The target was a bacterial RNA-binding protein, possibly a single domain of it. Its site ran from an arginine- and proline-rich N-terminal loop, across greasy helical surfaces, to a short strand flanked by more arginines.

Target sequence: MAKRPRLPRPVPVKEVVRGILSPGDQDGLELRQQIRRVWEAVVPAALLSQARLVDLRRQELWVEVSSSPWAQELQFLKPKILAALDRALGPGKVKDLRVRVGKSSA

The starting binder had 74 residues and three helices: HNSEFSSSLFTLLDVIEELVEELNRVYGRMSDEELRRMVKRFAERQMREGRITPRNAELLMRIFDRFLEIAEQQ

Co-folded model of the target and the binder:
Amino acid sequence: MAKRPRLPRPVPVKEVVRGILSPGDQDGLELRQQIRRVWEAVVPAALLSQARLVDLRRQELWVEVSSSPWAQELQFLKPKILAALDRALGPGKVKDLRVRVGKSSA
Amino acid sequence: HNSEFSSSLFTLLDVIEELVEELNRVYGRMSDEELRRMVKRFAERQMREGRITPRNAELLMRIFDRFLEIAEQQ
């Protein structure tokens, strides 16, 4: 029997990264985890499957979507998303949501 | 740097989470050697796709070692 026992519980990502990343990188990663949590809570599931968070630069959150209709849907939701981010993170962390259309996977 | 293909922290976070999720899923079904090979192939794929740099690939191997440490403490 060369197999090991199943894990009693999943190993959390935050425990894994704590011993490896610098404090500055950990803070940056934690901010992005908070952003992703808000994003996943506010954005409808259909849009979540068509969009990905790309970058946070100069307080602008960049999002890539699979098509122009999905970009329009995301633009409609932008005020709601930004308001939710302000509530979760405080003002000044994310000032704008920028949207681009990416390549299809095909 | 092009934000689409840069090694941003969002992309790195996605890659780390995908790796840890897979490790949690298969830990009990694979030996340490099998897991290590899987992690190496995963890292190589992420580099080919432009999601991580070679330096970040080294980070994924350190993440694997840390994962095993935590898993063995349970």

Every structure and binding effect here came from computing and assessing modelled interfaces, and none was measured. Each trial changed the best binder so far, which we will call the reference.

## Trial 1

Predicted affinity was compromised by R66F/A71S. Both swaps sat in the binder's third helix. F66 kept the arginine's packing on target V16 and I20 and added G19, while S71 settled against target L7. Elsewhere, binder I16 lost target V17, but these small shifts did not clearly explain the decline.

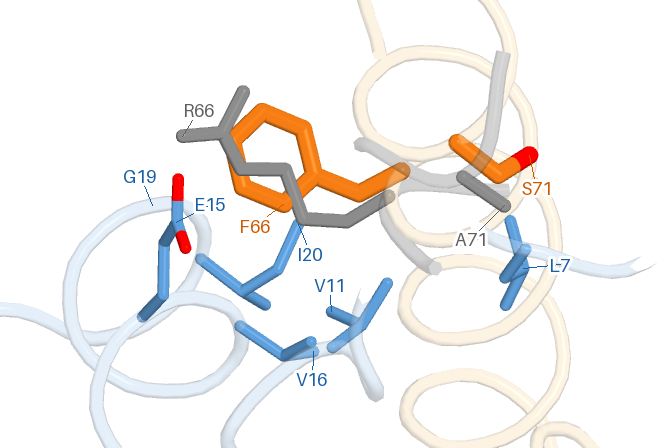
R66F/A71S near target L7, V16, G19 and I20, with old side chains gray, new ones orange and target residues blue. Here and below, any dashes link polar atoms that lie close in one sampled model; a bond that most other predictions lack is treated as absent in the text.

## Trial 2

The binder with Y27R/G28S/I63A underperformed the reference in the prediction. Y27, in the first helix, had lain against target R4 and L7. Arginine instead hydrogen-bonded to the target's R9 backbone, and binder M30 and D32 let go of target R4. S28 made no steady contact. In the third helix, A63 kept target I20 but lost V16, so thinner hydrophobic packing may have contributed.

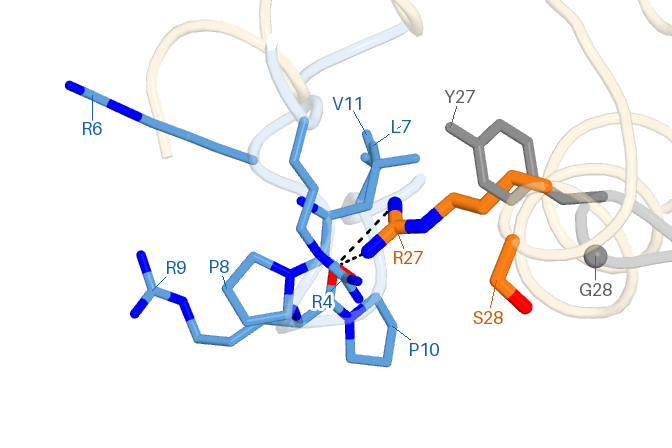
Y27R/G28S beside target R4, L7 and R9.

## Trial 3

Next came F5Y/D14E/I70L, which helped predicted binding. The contacts offered no clear reason. Binder position 5 had no steady partner before or after, E14 only grazed target R36 where aspartate had formed a salt bridge, and L70 covered target V11, E15 and V16 just as isoleucine had. All three swaps entered the reference.

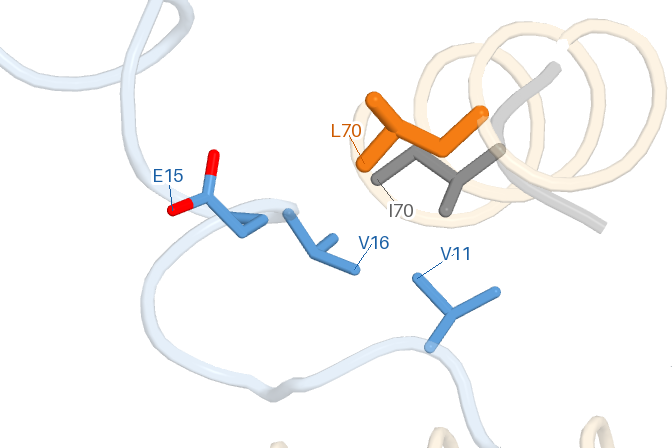
I70L with target V11, E15 and V16.

## Trial 4

With S8Y/N24V/F67H, the modelled association seemed to deteriorate sharply. No reliable pose emerged, leaving only the old contacts to reason from. Binder S8 and N24 had hydrogen-bonded to the target backbone at V54 and V11, and F67 had packed on target V11. Valine's side chain cannot hydrogen-bond, and histidine is more polar than phenylalanine, so several supports may have weakened together.

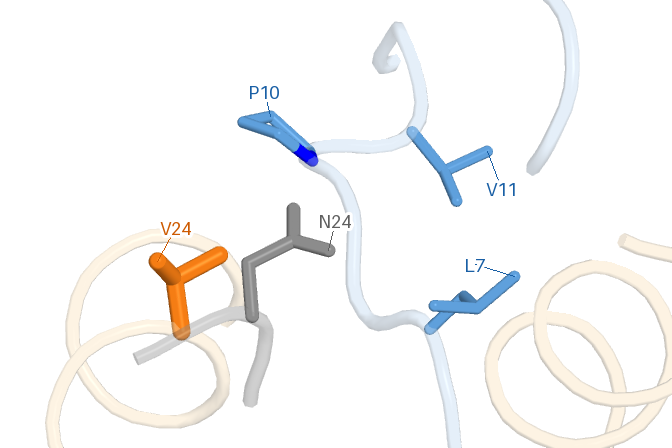
N24V near target L7, P10 and V11.

## Trial 5

Predicted affinity was badly compromised by S8A/D32A/F67I. Again, the binder could not be placed with confidence. The alanines removed the S8 hydroxyl near target V54 and the second-helix charge that paired with target R4, while isoleucine replaced the ring on target V11. Any of these could have mattered.

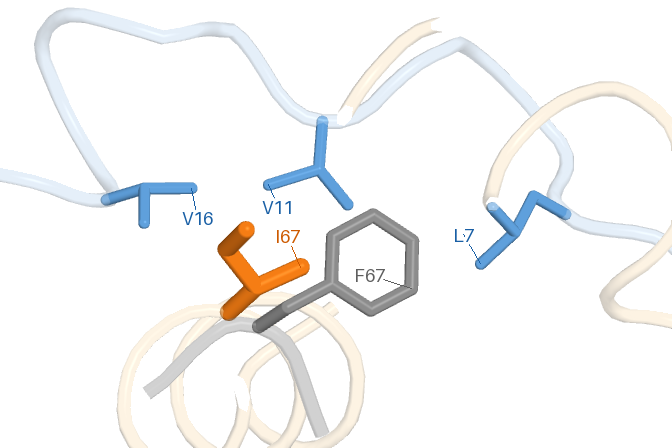
F67I laid onto the earlier design's pose, near target L7, V11 and V16.

## Trial 6

The binder with L9R/L13N/F67I was predicted to trail the reference. Both first-helix leucines had packed on target R32, with L13 also covering Q33 and R36. R9 kept target R32 and added D55 and a backbone hydrogen bond to V54, but N13 withdrew to target L29. I67 traded target V11 for V16. The new polar contacts perhaps failed to repay the lost leucine packing.

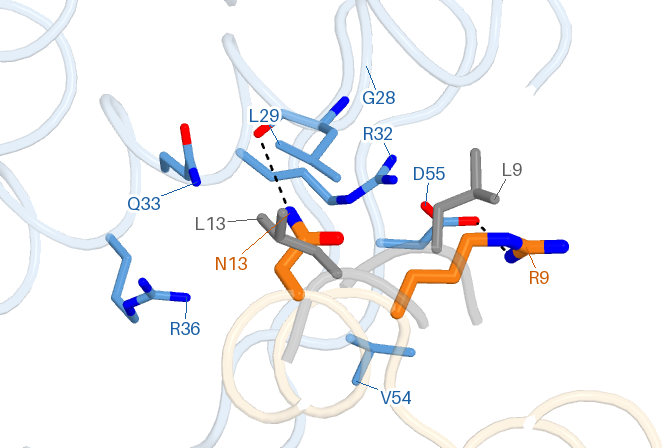
L9R/L13N among target L29, R32, Q33, R36, V54 and D55.

## Trial 7

Evaluation of N24K/L68V/A71L found that it hurt predicted binding severely. Lysine gave up the asparagine's packing on target P10 and its hydrogen bond to the V11 backbone, resting on P8 instead. Binder positions 68 and 71 had little contact either way. The pose shifted, and binder Y27 lost target R4, suggesting that the short amide at 24 had helped hold the target's loop in register.

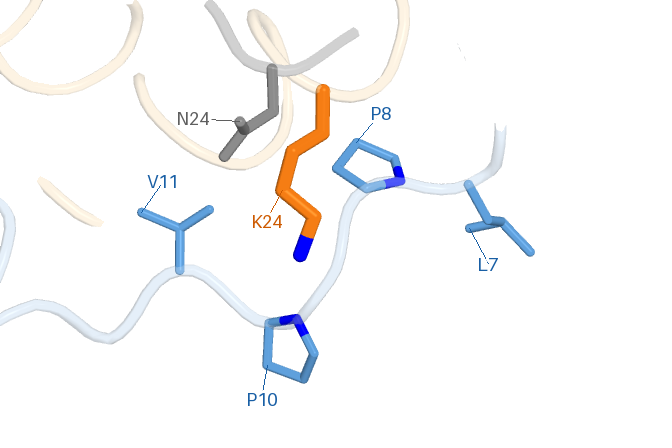
N24K beside target P8, P10 and V11.

## Trial 8

With L13Q/R62H, the computed association seemed to weaken. Q13 hydrogen-bonded to target R36 and packed on L29 and Q33, but left R32. H62 still touched target I20, without the arginine's hydrogen bond to its backbone. An arginine's long stem offers a greasy surface, which may be why leucine suited target R32, though either swap could have been responsible.

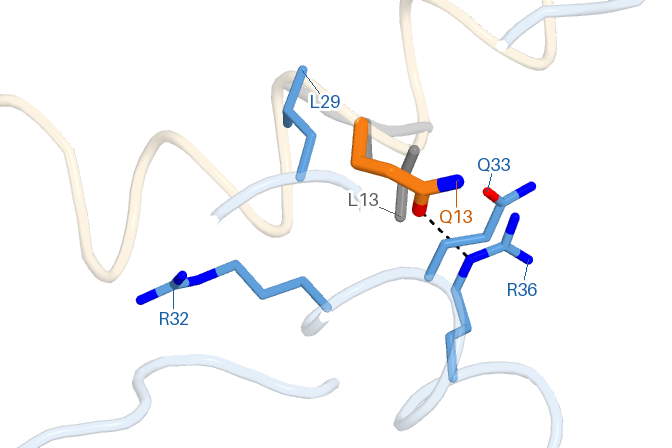
L13Q with target L29, R32, Q33 and R36.

## Trial 9

Predicted affinity was essentially unaltered by N2P/E22M/Y27R. Binder positions 2 and 22 stayed out of contact. R27 again turned to the target's R9 backbone, and binder M30 and D32 again released target R4. That grip could apparently be traded away here, unless the other swaps compensated. The reference stayed as it was.

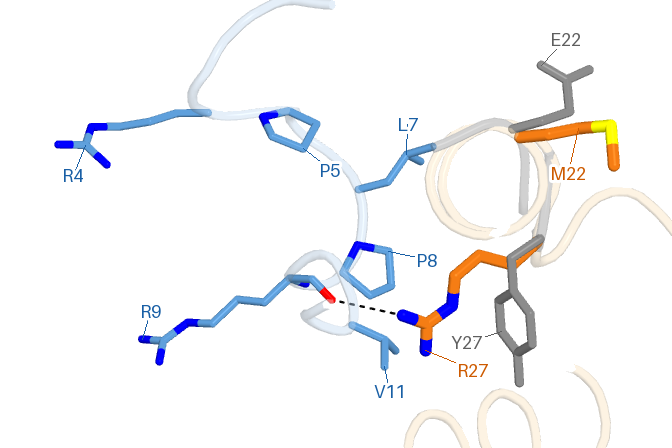
Y27R/E22M with target R4, L7 and R9.

## Trial 10

The binder with N2P/I16L/F67W was predicted to outbind the reference. P2 had no steady partner, and L16, like the isoleucine, only brushed the target. W67 kept target V11 and extended to V16, while binder N24 gained target L7. A broader ring spanning the valines was a plausible benefit, although it was not tested alone. All three swaps were carried forward.

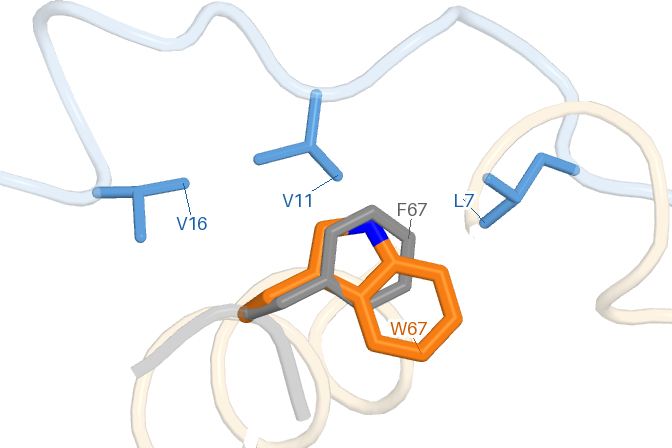
F67W against target L7, V11 and V16.

## Trial 11

We then come to Y5L/G28S/I63R, which greatly hurt predicted binding. The modelling gave no trustworthy pose. Binder Y5 had lacked a steady contact and G28 had only skimmed the target's loop, but I63 had packed on target V16 and I20. Putting a charge onto that hydrophobic patch seemed the likeliest cause.

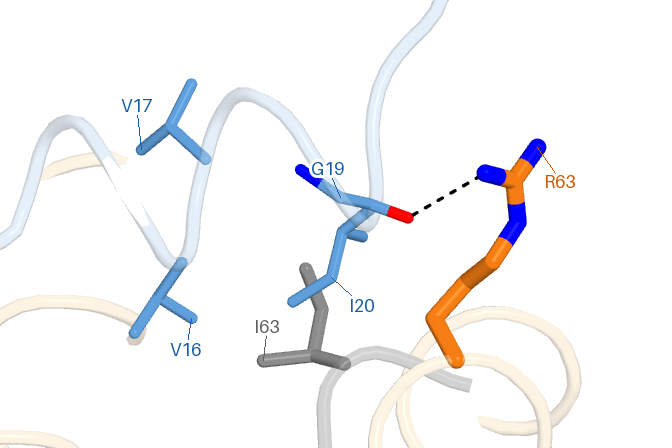
I63R near target V16, V17 and I20.

## Trial 12

With S7P/L13H/E17K, the predicted association deteriorated markedly. Binder position 7 stayed out of contact. H13 packed on target L29 and Q33 but lost R32 and R36. K17 gave up the glutamate's salt bridge to target R36, and although binder E14 took up that pairing, a positive charge near this arginine was probably unwelcome.

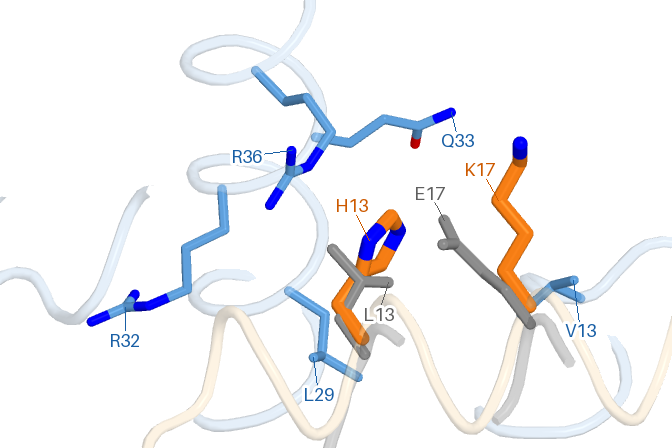
L13H/E17K near target V13, R32, Q33 and R36.

## Trial 13

Predicted affinity improved with S6A/Q46A. Neither position, in the binder's opening loop and second helix, touched the target steadily before or after. Nearby, however, binder E4 gained a salt bridge to target R100, Y5 packed on target D55, and F10 on target V54. The effect was presumably indirect, perhaps a resettling of the binder's N-terminus. Both swaps joined the reference.

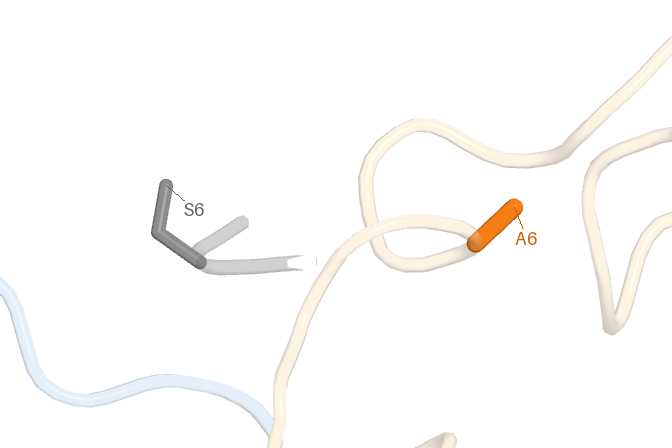
S6A with the old binder laid onto the new pose and no target residue close enough to draw.

## Trial 14

The binder with L9Q/G28Y/A71N fell far short of the reference in predicted binding. Q9 hydrogen-bonded to target R32 but lost the leucine's packing on target G28 and L29. Y28 and N71 picked up target R6 and L7, respectively. Meanwhile, binder E4 lost target R100, and Y5 left target V54 and D55, so a loosened N-terminal end may have outweighed the gains.

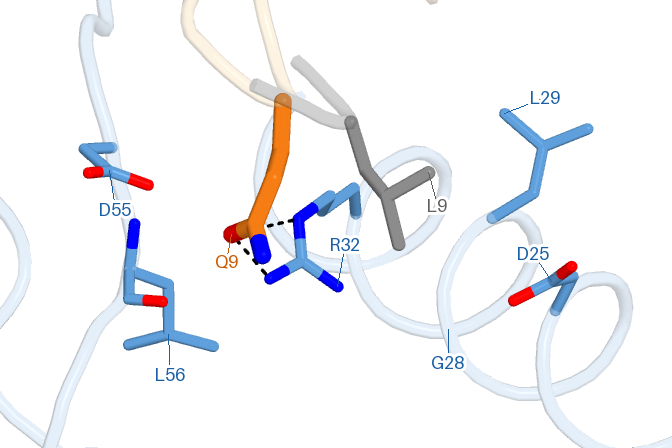
L9Q among target G28, L29 and R32.

## Trial 15

Evaluated together, V26A/Y27W/G28S neither helped nor hurt predicted binding. Binder position 26 had no steady contact. W27 preserved the tyrosine's hold on target R4 and L7 and added P5 and R6, while S28 formed a backbone hydrogen bond with target R4. Losses elsewhere, including binder E72's salt bridge to target R4, may have cancelled these additions. The swaps were not kept.

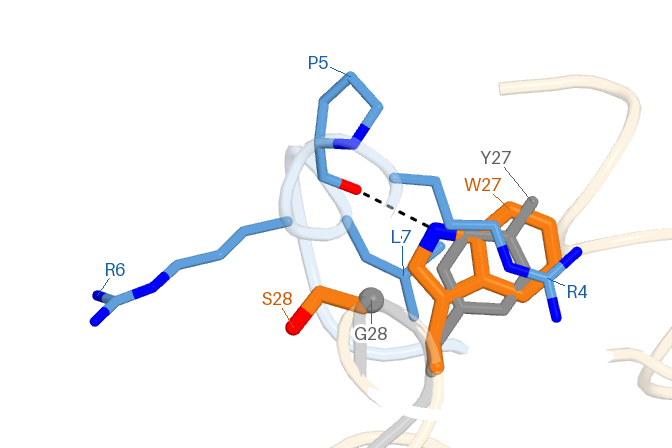
Y27W/G28S along target R4, P5, R6 and L7.

## Trial 16

With L16F/Q74E, the modelled association seemed to suffer heavily. F16 packed on target V17, which leucine had only grazed. At the binder's C-terminus, E74 kept target P8 but lost the glutamine's packing and backbone hydrogen bond at R9. Glutamate lacks the amide's hydrogen-bond donor, which may have mattered, but binder E4 and Y5 also lost target R100 at the far end.

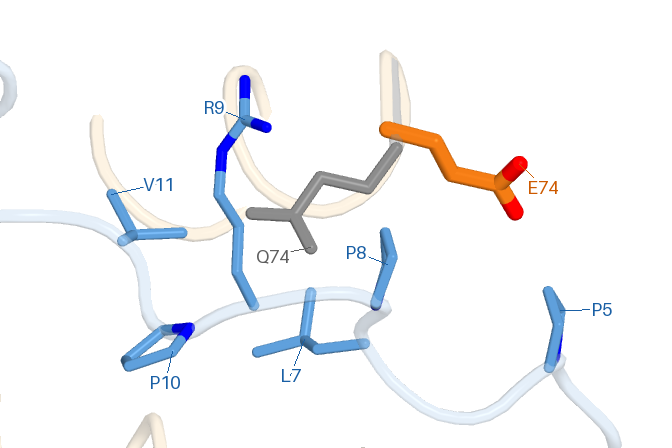
Q74E beside target P8 and R9.

## Trial 17

Predicted affinity was severely compromised by Y27V/W67A. V27 touched target P8 in place of R4 and L7, and A67 scarcely reached the valines that tryptophan had covered, target V11 and V16. Binder V20, N24 and M30 lost contacts too. Removing both large rings probably left this part of the interface underfilled.

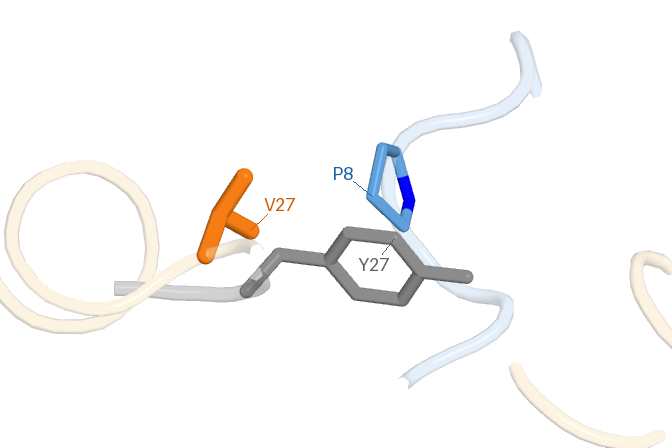
Y27V near target P8, with the old binder laid onto the new pose.

## Trial 18

The binder with S7G/E21A/Y27R was expected to bind less well than the reference. Binder positions 7 and 21 had no steady partners. R27 once more chose the target's R9 backbone, with binder M30 and D32 losing target R4. Since a similar rearrangement had been tolerated in trial 9, the accompanying swaps or the changed reference may have made the difference.

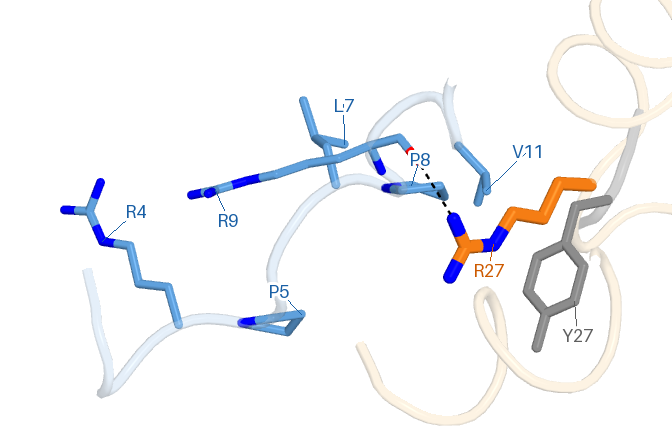
Y27R near target R4, L7 and R9.

## Trial 19

The combination L13V/L16Q/E17D hurt predicted binding greatly. No dependable pose was found. Binder L13 had packed on target R32 and Q33, and E17 had paired with target R36, so shorter side chains may have failed to reach. Q16 also put a polar group near target V13 and V17.

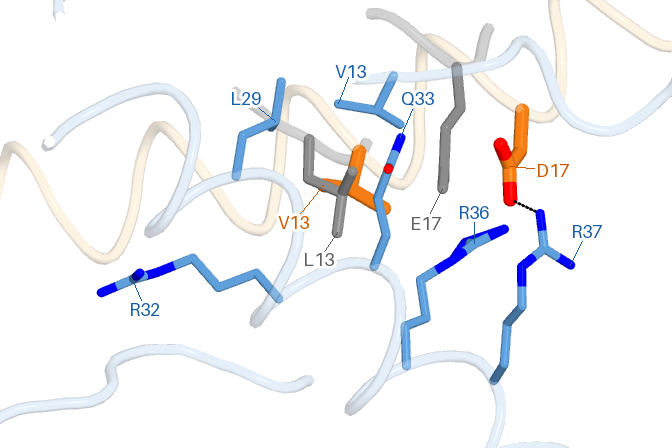
L13V/E17D near target R32, Q33 and R36.

## The resulting design

The best binder overall came from trial 13 and carried N2P/F5Y/S6A/D14E/I16L/Q46A/F67W/I70L. Its predicted binding was far better than that of the start, and its interface was modelled with confidence.

Final sequence: HPSEYASSLFTLLEVLEELVEELNRVYGRMSDEELRRMVKRFAERAMREGRITPRNAELLMRIFDRWLELAEQQ

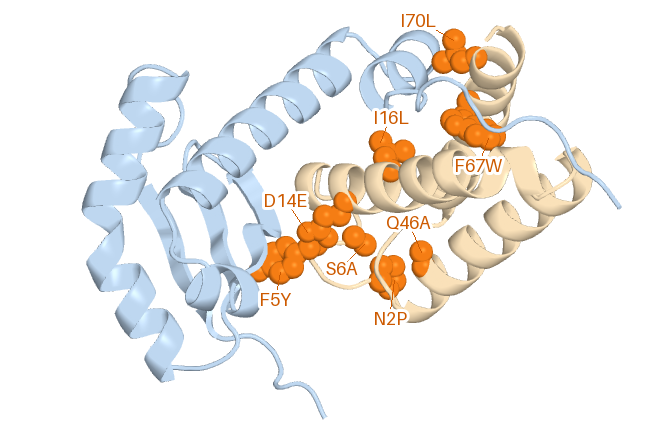
The whole final complex, with the target pale blue, the binder pale orange and side chains differing from the start as orange spheres.

## What this target wants

Because swaps came in groups, these preferences are inferences. The predictions favored hydrophobic side chains over target V11, V16 and I20: isoleucine at binder 63, a large aromatic at 67 and leucine at 70. They also favored leucines at binder 9 and 13 against target R32. Neighboring binder F10 packed broadly between the target's helix and strand, though it was never varied.

Along the target's backbone, the favored binder kept hydrogen-bonding side chains in S8, N24 and Q74. It met the target's arginines with acids, pairing binder E17 with R36, E14 with R52, E4 with R100, and D32 and E72 with R4. Binder position 27 accepted tyrosine or tryptophan against the target's loop, while arginine gave mixed results.

The predictions argued against polar replacements at binder 9 and 13, a charge at 63, lysine at 17, losing the asparagine at 24, and shrinking 13, 27, 63 or 67. They gave no reason to chase a new hydrogen bond at the expense of existing hydrophobic packing.